# A nanobody interface on a SUEL-type lectin domain

The target was a SUEL-type lectin domain-containing protein from the Brassicaceae. The site consisted of a β-strand with backbone groups available for pairing, together with neighbouring strands and loops.

Target sequence: MDVPLHGHGKRILSGSTRSPRSDSGANGYTVCADTSEVQGKMMPPDFDCQQGDVISAIKFADYGQATGACGTYKRGKCGGRNTLNIVKKRCLGKGKCELLAPGKIFGPTNCKGTIRLVIEATCKKT

Starting nanobody (VHH) sequence: EVQLQASGGGLVQAGGSLRLSCAASGSTSNIISMAWYRQSPGKERELVAKSAPGITVLADSVKGRFTISNDAAKNTVDLQMNSLKPEDTAVYYCNAGLRDPRLGPGGTTDVWGQGTQVTVSS

The predicted pose of the binder on its target:
């Protein structure tokens, strides 16, 4: 099993059971990245699919003040104008989505207060 | 060493709800993710939902119906299952992903809890 959190290292079976993906899962699964600024800085999301899978769709993306949670995000009243298109261009068809320096990638915004980066994507087997 | 204890399974009618809870004990500071998997008879175990810092994963078959939530102070992860369907019938397993330096930088290993049966009647 691959846990793509902080370095995306491959898993070695040591005292655990690896579950292979079923073919019913070939329709995909949802991955949400959801991070906010802390003291004006935002840690880049470590956003990737499981081993061998690719990002097949971007269902929602916002760099602003979206509300909701994974599966229910809604755009707020402010944010970057082109966030969805930028995420699509950088991430579709890839196994991982590298979004270093989100403020440079997605800004500027017209937001007052804390900025939240939210991405809802579908991954599927290739 | 980490141990996981799952609870909350049972029998429920279609359309109903259940909440599964998984508590981690032991050396929990190395936990980097917690997840729920399920396995139906004759099928392979599949990921249902996973929570990690800034990241949520949901199987598409449960999106909009199931919610994963994490309480780091209690080292618990819960799976709220709403609008249950007979095809959700399975043994549900809690999983924790642990940082394991013996596997090199970024290496991880899994710890599994005992399964808990969820049965959804039509």
């Amino acid at each position: 099993m691959d846990v793509p959190l902080h370095g995306h290292g491959k898993r070695i079976l040591s005292g655990s059971t690896r579950s292979p993906r079923s073919d019913s899962g070939a329709n995909g699964y949802t991955v949400c990245a959801d991070t906010s600024e802390v003291q004006g800085k935002m840690m880049p999301p470590d956003f990737d699919c499981q081993q061998g899978d690719v990002i097949s769709a971007i269902k929602f993306a916002d760099y602003g003040q979206a509300t909701g949670a994974c599966g229910t995000y809604k755009r707020g009243k402010c944010g970057g104008r082109n966030t969805l298109n930028i995420v699509k261009k950088r991430c579709l068809g890839k196994g991982k989505c590298e979004l270093l320096a989100p403020g440079k990638i997605f800004g500027p915004t017209n937001c007052k207060g804390t900025i939240r980066l939210v991405i809802e994507a579908t991954c599927k087997k290739t | 060493e980490v141990q996981l204890q799952a609870s909350g399974g049972g029998l429920v009618q279609a359309g109903g709800s259940l909440r599964l809870s998984c508590a981690a004990s032991g050396s929990t500071s190395n936990i980097i993710s917690m997840a729920w998997y399920r396995q139906s008879p004759g099928k392979e175990r599949e990921l249902v939902a996973k929570s990690a810092p800034g990241i949520t994963v949901l199987a598409d078959s449960v999106k909009g119906r199931f919610t994963i939530s994490n309480d780091a102070a209690k080292n618990t992860v819960d799976l709220q299952m709403n609008s249950l369907k007979p095809e959700d019938t399975a043994v549900y397993y809690c999983n924790a992903g642990l940082r394991d330096p013996r596997l090199g930088p970024g290496g991880t290993t899994d710890v599994w809890g005992q399964g808990t049966q969820v049965t959804v009647s039509s």

Residues are numbered sequentially along each chain, without an antibody numbering scheme. All structures were computed, so every effect on binding is a prediction rather than a measurement.

In the starting model, the binder's CDR2 lay along the target strand, with Gly54, Thr56 and Leu58 forming backbone hydrogen bonds to target Asp34, Cys32 and Thr30, respectively. Between them, Ile55 rested on target Ala33 and Phe47, and Val57 on target Tyr29 and Val31. Framework Asp60 hydrogen-bonded to target Thr30, Lys63 formed a salt bridge with target Glu120, and Trp112 touched target Thr17. Each variant was made by scripted swaps in the best binder so far, called the parent.

## The CDR2 strand and adjacent loops

The first variant combined p.Thr56Ser with p.Gly106Leu. Thr56 had paired with target Cys32 and leaned on Cys70, while Gly106 in CDR3 had no regular partner. Predicted affinity fell sharply, and no reliable complex emerged. Serine lacks the methyl group and β-branching of threonine, so packing or strand shape may have suffered, although the leucine could also have been responsible.

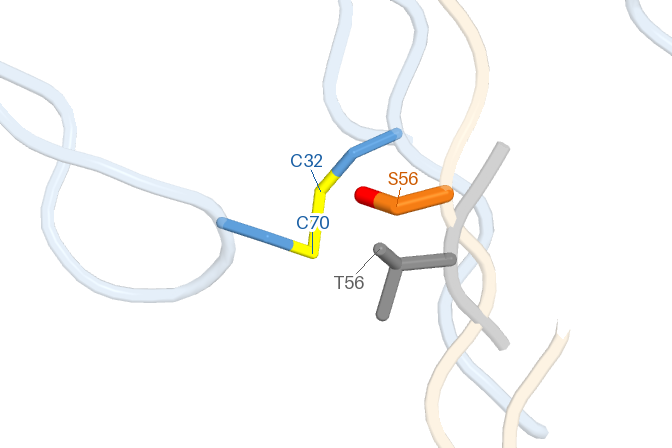
Close-up of p.Thr56Ser, with the old side chain in gray, the new one in orange, and target Cys32 and Cys70 in blue. Each close-up shows one of several predicted models, with close polar atoms joined by dashes; the discussion ignores those that don't recur across predictions.

Two aromatic rings entered CDR2 through p.Lys50Phe and p.Ile55Phe. Of the old residues, only Ile55 had held steady contacts, with target Ala33 and Phe47. The pair was expected to hurt binding badly, and the binder's placement became uncertain. A rigid ring may have been too bulky at position 55, but its effect was not isolated.

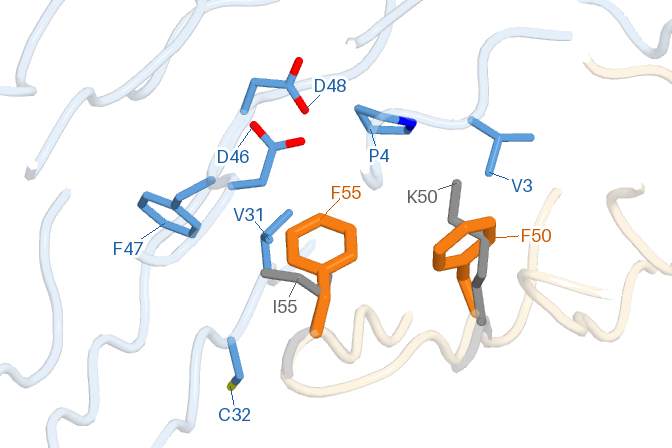
The p.Ile55Phe and p.Lys50Phe variant laid onto the parent's pose, with target residues including Val31, Cys32 and Phe47.

The swaps p.Ile55Leu and p.Leu58Lys altered that same isoleucine and the leucine that paired with target Thr30 and touched Cys70. Predicted affinity dropped steeply, leaving no dependable contacts to examine. Moving the branch point at 55 could have spoiled the fit, as could placing a charge beside the largely nonpolar cysteine.

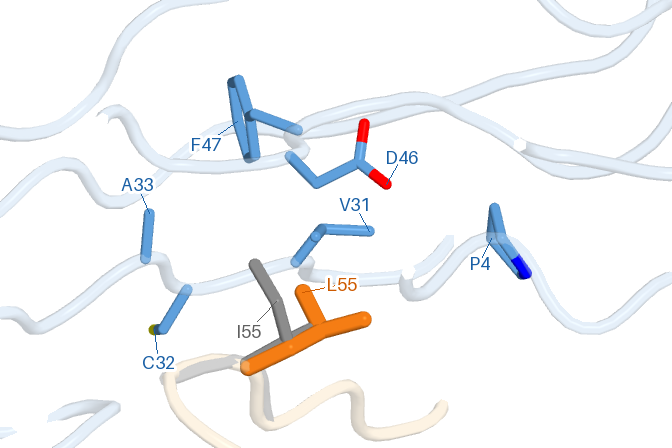
The p.Ile55Leu swap laid onto the parent's pose, near target Val31, Ala33 and Phe47.

Next, p.Ser33Tyr, at a CDR1 position without a steady contact, accompanied p.Thr56Ser, at the position facing target Cys32 and Cys70. The result was a large fall in predicted affinity and an unresolved binding mode. Two losses sharing Ser56 cast suspicion on it, though each involved another swap.

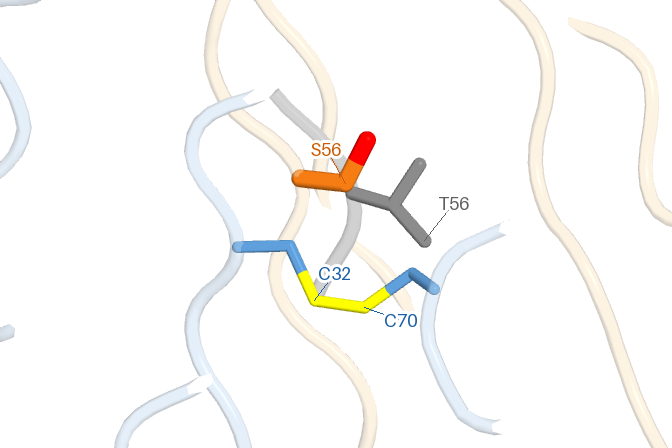
The p.Thr56Ser swap beside target Cys32 and Cys70.

## CDR3 and the rim of the interface

The pair p.Arg99Leu and p.Arg102Gly removed two CDR3 arginines, neither of which had consistently reached the target. This was expected to hurt binding severely, and the nanobody could not be placed with confidence. The parent's contacts gave no explanation, although a change in loop charge or flexibility was possible.

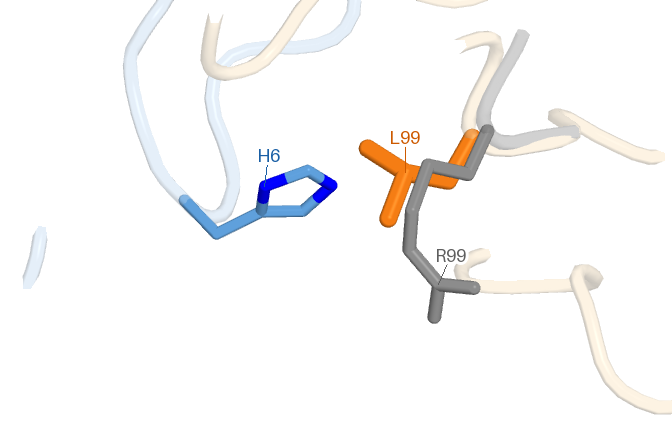
The p.Arg99Leu swap laid onto the parent's pose, with target His6.

Another variant joined p.Arg99Leu to p.Leu58Asp, which replaced the partner of target Thr30 and Cys70. Predicted affinity fell far below the parent's, with no trustworthy pose. Aspartate is short, charged and a poor strand former, making it a plausible cause, but the loss of Arg99 may have contributed.

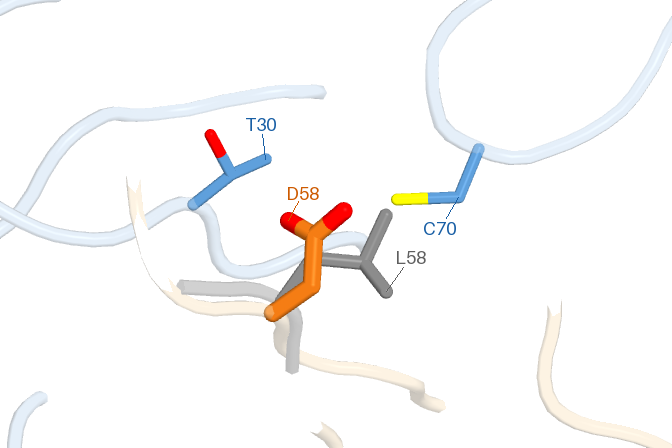
The p.Leu58Asp swap laid onto the parent's pose, beside target Thr30 and Cys70.

With p.Ile32Leu in CDR1 and p.Thr108Arg in CDR3, both swaps fell on residues lacking stable target contacts. Predicted affinity nevertheless dropped greatly, and the complex was poorly defined. The contacts did not reveal which swap mattered or why.

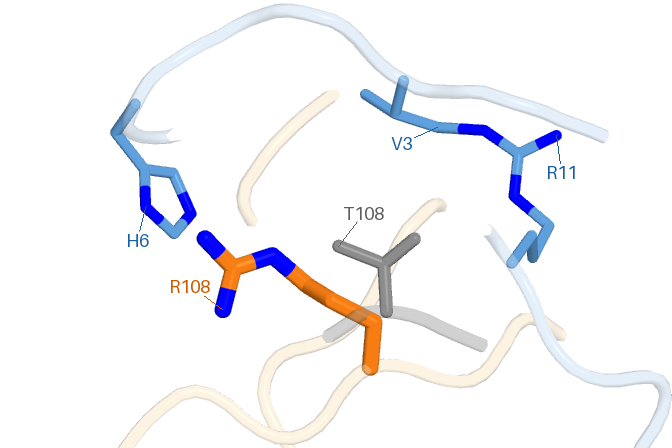
The p.Thr108Arg swap laid onto the parent's pose, with target Val3, His6 and Arg11.

The single swap p.Ala52Tyr enlarged a residue that sat just before the paired strand and had no lasting target contact. It was expected to hurt binding greatly, and no convincing pose remained. The broad, rigid ring may have crowded CDR2 or the nearby N-terminus of the target.

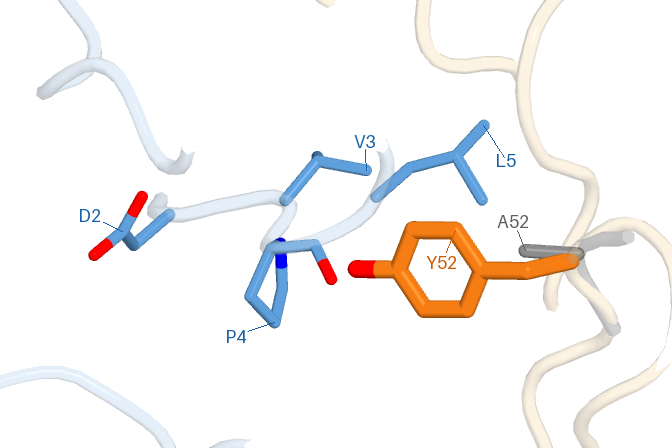
The p.Ala52Tyr swap laid onto the parent's pose, with target Asp2, Val3, Pro4 and Leu5.

In p.Asp110Ser, the residue replaced was a CDR3 aspartate that had only grazed target Gly15, Ser16 and Thr17. Predicted affinity fell, though less steeply than in the earlier variants. The binder shifted, and Ser110 found no steady partner. The aspartate may have helped through those light contacts or by shaping CDR3.

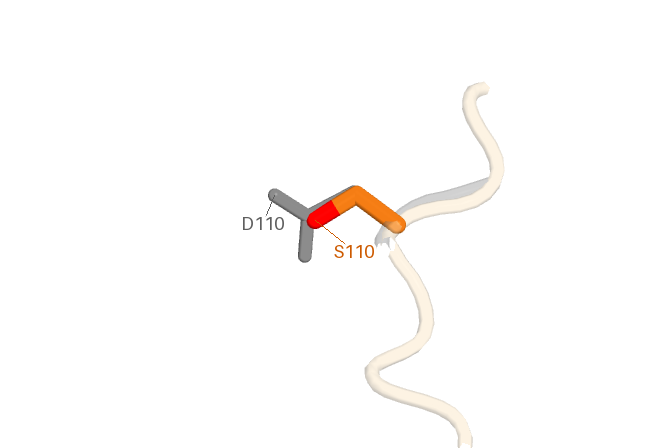
The p.Asp110Ser swap, with the parent laid onto the new pose and no target residue close enough to draw.

The swap p.Ile32Val removed one carbon from a CDR1 side chain with no persistent target contact. Predicted affinity rose, and this variant became the parent. The pose moved, but Val32 also lacked a steady partner, so its contacts did not explain the gain. Valine keeps the β-branching that the earlier leucine lost, and may have adjusted the loop's own packing.

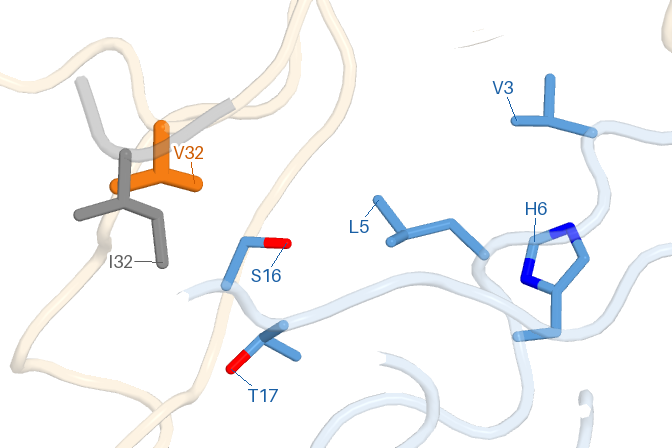
The p.Ile32Val swap with target Val3, Leu5, His6, Ser16 and Thr17.

## Side chains along CDR2 and CDR3

On the Val32 parent, p.Leu58Phe was paired with p.Thr109Ser. Leu58 had engaged target Thr30 and Cys70, whereas Thr109 had no regular partner. A large fall in predicted affinity followed, without a credible complex. If position 58 was responsible, hydrophobicity alone was insufficient there and side-chain shape also mattered.

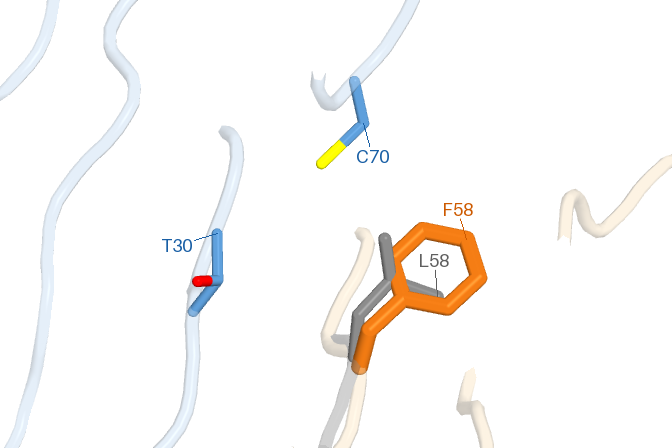
The p.Leu58Phe swap laid onto the parent's pose, beside target Thr30 and Cys70.

The combination of p.Ile55Val and p.Gly106Ile shortened the side chain resting on target Ala33 and Phe47 and enlarged an unengaged CDR3 residue. It was expected to hurt binding severely, and the orientation on the target became uncertain. Valine may have underfilled the nonpolar patch, or isoleucine may have distorted CDR3.

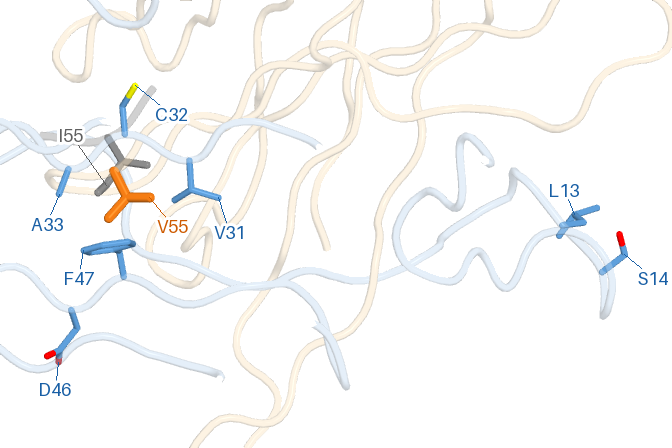
The p.Ile55Val swap with target residues including Val31, Ala33 and Phe47.

Two prolines without steady target contacts, one in CDR2 and one in CDR3, were replaced in p.Pro53Leu and p.Pro105Asp. Predicted affinity fell markedly, and the modelled pose was unreliable. Because proline restricts the backbone, either loop may have lost a useful shape, though the contacts could not establish this.

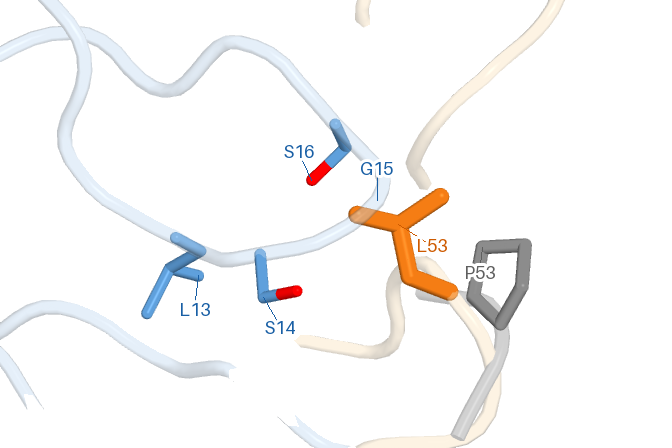
The p.Pro53Leu swap laid onto the parent's pose, with target Leu13, Ser14, Gly15 and Ser16.

The swaps p.Ile55Thr and p.Pro105Met changed the partner of target Ala33 and Phe47 along with the same CDR3 proline. Here too predicted affinity dropped far, and no pose could be trusted. Threonine retains β-branching but would bring a hydroxyl to a nonpolar surface. Loss of Pro105, shared with the preceding variant, was another possible cause.

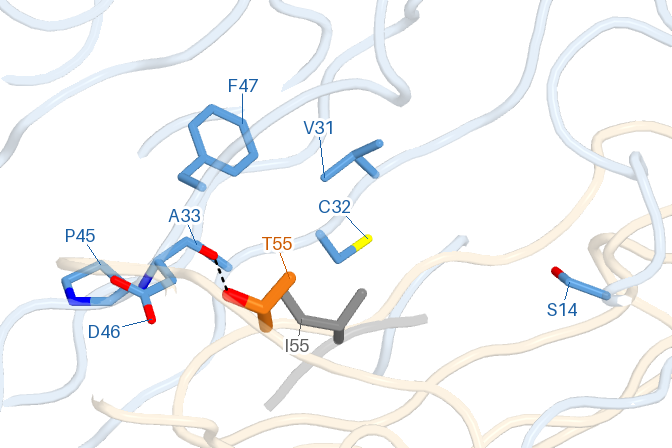
The p.Ile55Thr swap with target residues including Ala33, Pro45 and Phe47.

## The ends of the paired strand

One variant carried p.Gly54Phe and p.Leu103Arg. Gly54 had offered only a backbone hydrogen bond to target Asp34, while Leu103 lay against target His8 in the parent. Predicted affinity rose, and both swaps were carried forward. In a shifted pose, Phe54 kept the hydrogen bond and added packing against target Thr35 and Met43, whereas Arg103 held no steady contact. An aromatic ring suits methionine's polarizable side chain and threonine's methyl group, offering a plausible explanation, although neither swap was tested alone.

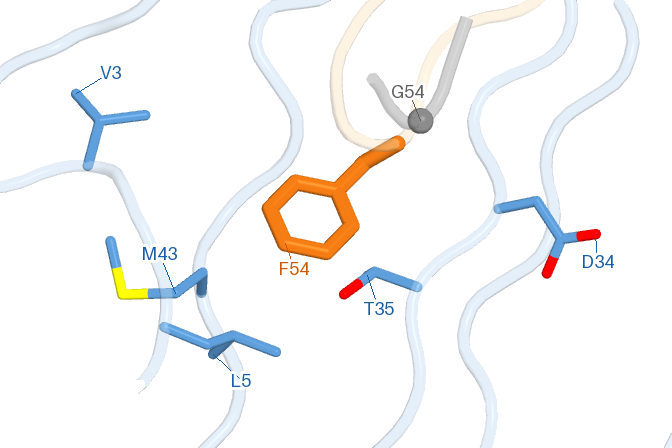
The p.Gly54Phe swap with target residues including Asp34, Thr35 and Met43.

Then p.Phe54Tyr added a hydroxyl to the ring lying on target Thr35 and Met43, while p.Arg99Lys exchanged positive residues at a position without a stable partner. Predicted affinity was essentially unchanged, and the parent was retained. Tyr54 preserved the packing and the bond to target Asp34, and the pose shifted, with binder Tyr37 now meeting target Ser19. Keeping both the ring and the charge probably made the pair tolerable.

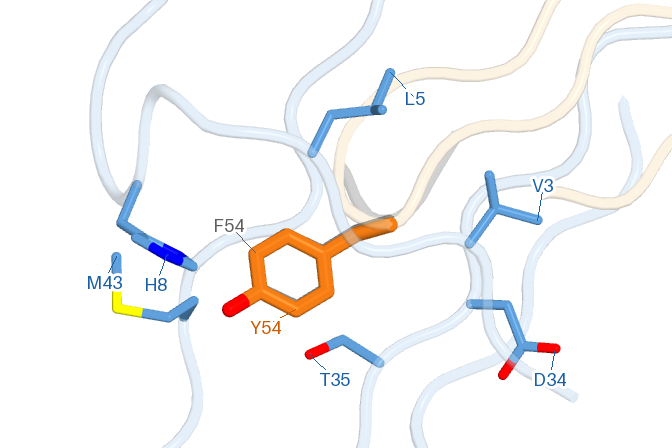
The p.Phe54Tyr swap with target residues including His8, Asp34, Thr35 and Met43.

The swap p.Leu58Lys was also made alone, removing the leucine that paired with target Thr30 and rested on Cys70. It was expected to hurt binding greatly, and no well-defined complex formed. Lysine was thus sufficient for a large predicted loss in this parent, probably because a flexible, charged side chain substituted poorly for compact nonpolar packing.

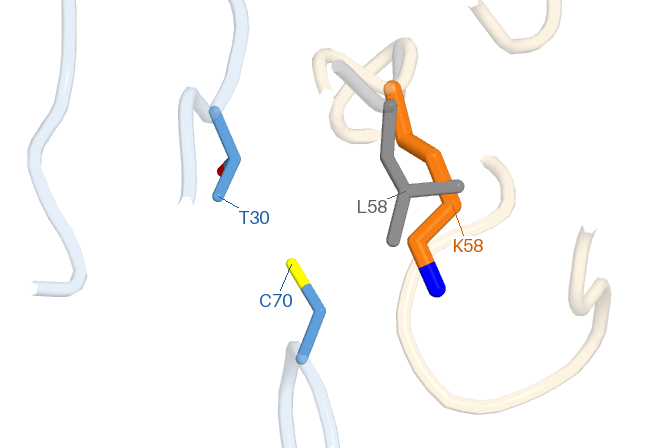
The p.Leu58Lys swap laid onto the parent's pose, beside target Thr30 and Cys70.

The pair p.Ala52Met and p.Gly106Asn enlarged two small residues, neither in steady contact with the target. Together they were expected to help binding, and both were kept. The pose shifted, yet Met52 had no consistent partner and Asn106 merely brushed target Lys10, so the contacts explained little. Flexible methionine may have fitted where tyrosine had not, and polar asparagine may have suited CDR3 better than leucine or isoleucine, though those were tried in different parents.

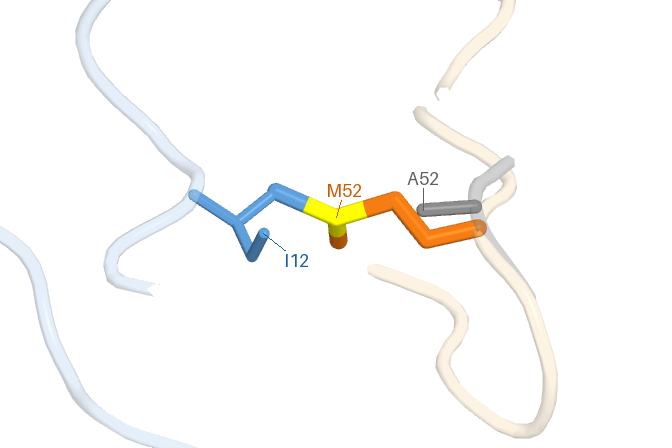
The p.Ala52Met swap with target Ile12.

## The interface as a whole

The best design carried p.Ile32Val, p.Ala52Met, p.Gly54Phe, p.Leu103Arg and p.Gly106Asn. Its predicted affinity was far above that of the starting nanobody, and its interface was modelled with confidence.

Final sequence: EVQLQASGGGLVQAGGSLRLSCAASGSTSNIVSMAWYRQSPGKERELVAKSMPFITVLADSVKGRFTISNDAAKNTVDLQMNSLKPEDTAVYYCNAGLRDPRRGPNGTTDVWGQGTQVTVSS

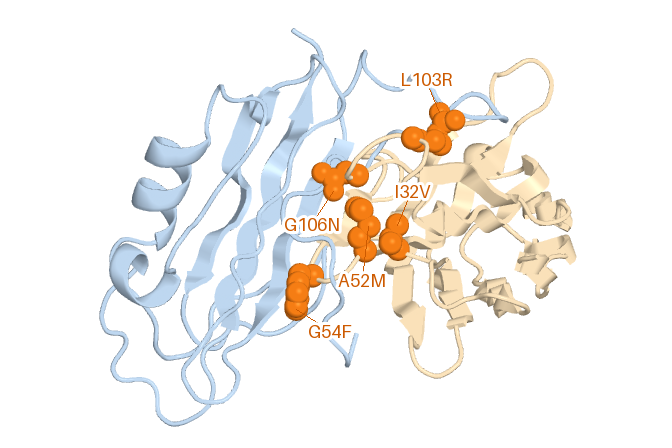
The whole final complex, with the target in pale blue, the binder in pale orange and side chains that differ from the start as orange spheres.

The predictions favoured a binder that extended the target's sheet, pairing the backbone of positions 54, 56 and 58 with target Asp34, Cys32 and Thr30. Along this strand they favoured an aromatic ring at 54 for target Thr35 and Met43, isoleucine at 55 for target Ala33 and Phe47, and threonine at 56 and leucine at 58 for target Cys70. Binder Pro53 added packing against target Leu5. Three other contacting residues were never varied: Val57 lay on target Val31, Asp60 hydrogen-bonded to target Thr30, and Lys63 supplied a positive charge for target Glu120.

Around this core, the predictions favoured valine at binder position 32, aspartate over serine at 110, and Met52 together with Asn106. The clearest things to avoid were lysine at 58 and tyrosine at 52, each tested alone. Paired swaps argued more tentatively against losing the prolines at 53 and 105 or the positive charge at 99. Every variant that altered Ile55, Thr56 or Leu58 suffered a large predicted loss, so the models favoured keeping those side chains intact, even against conservative swaps, and adding packing at the position 54 end of the strand.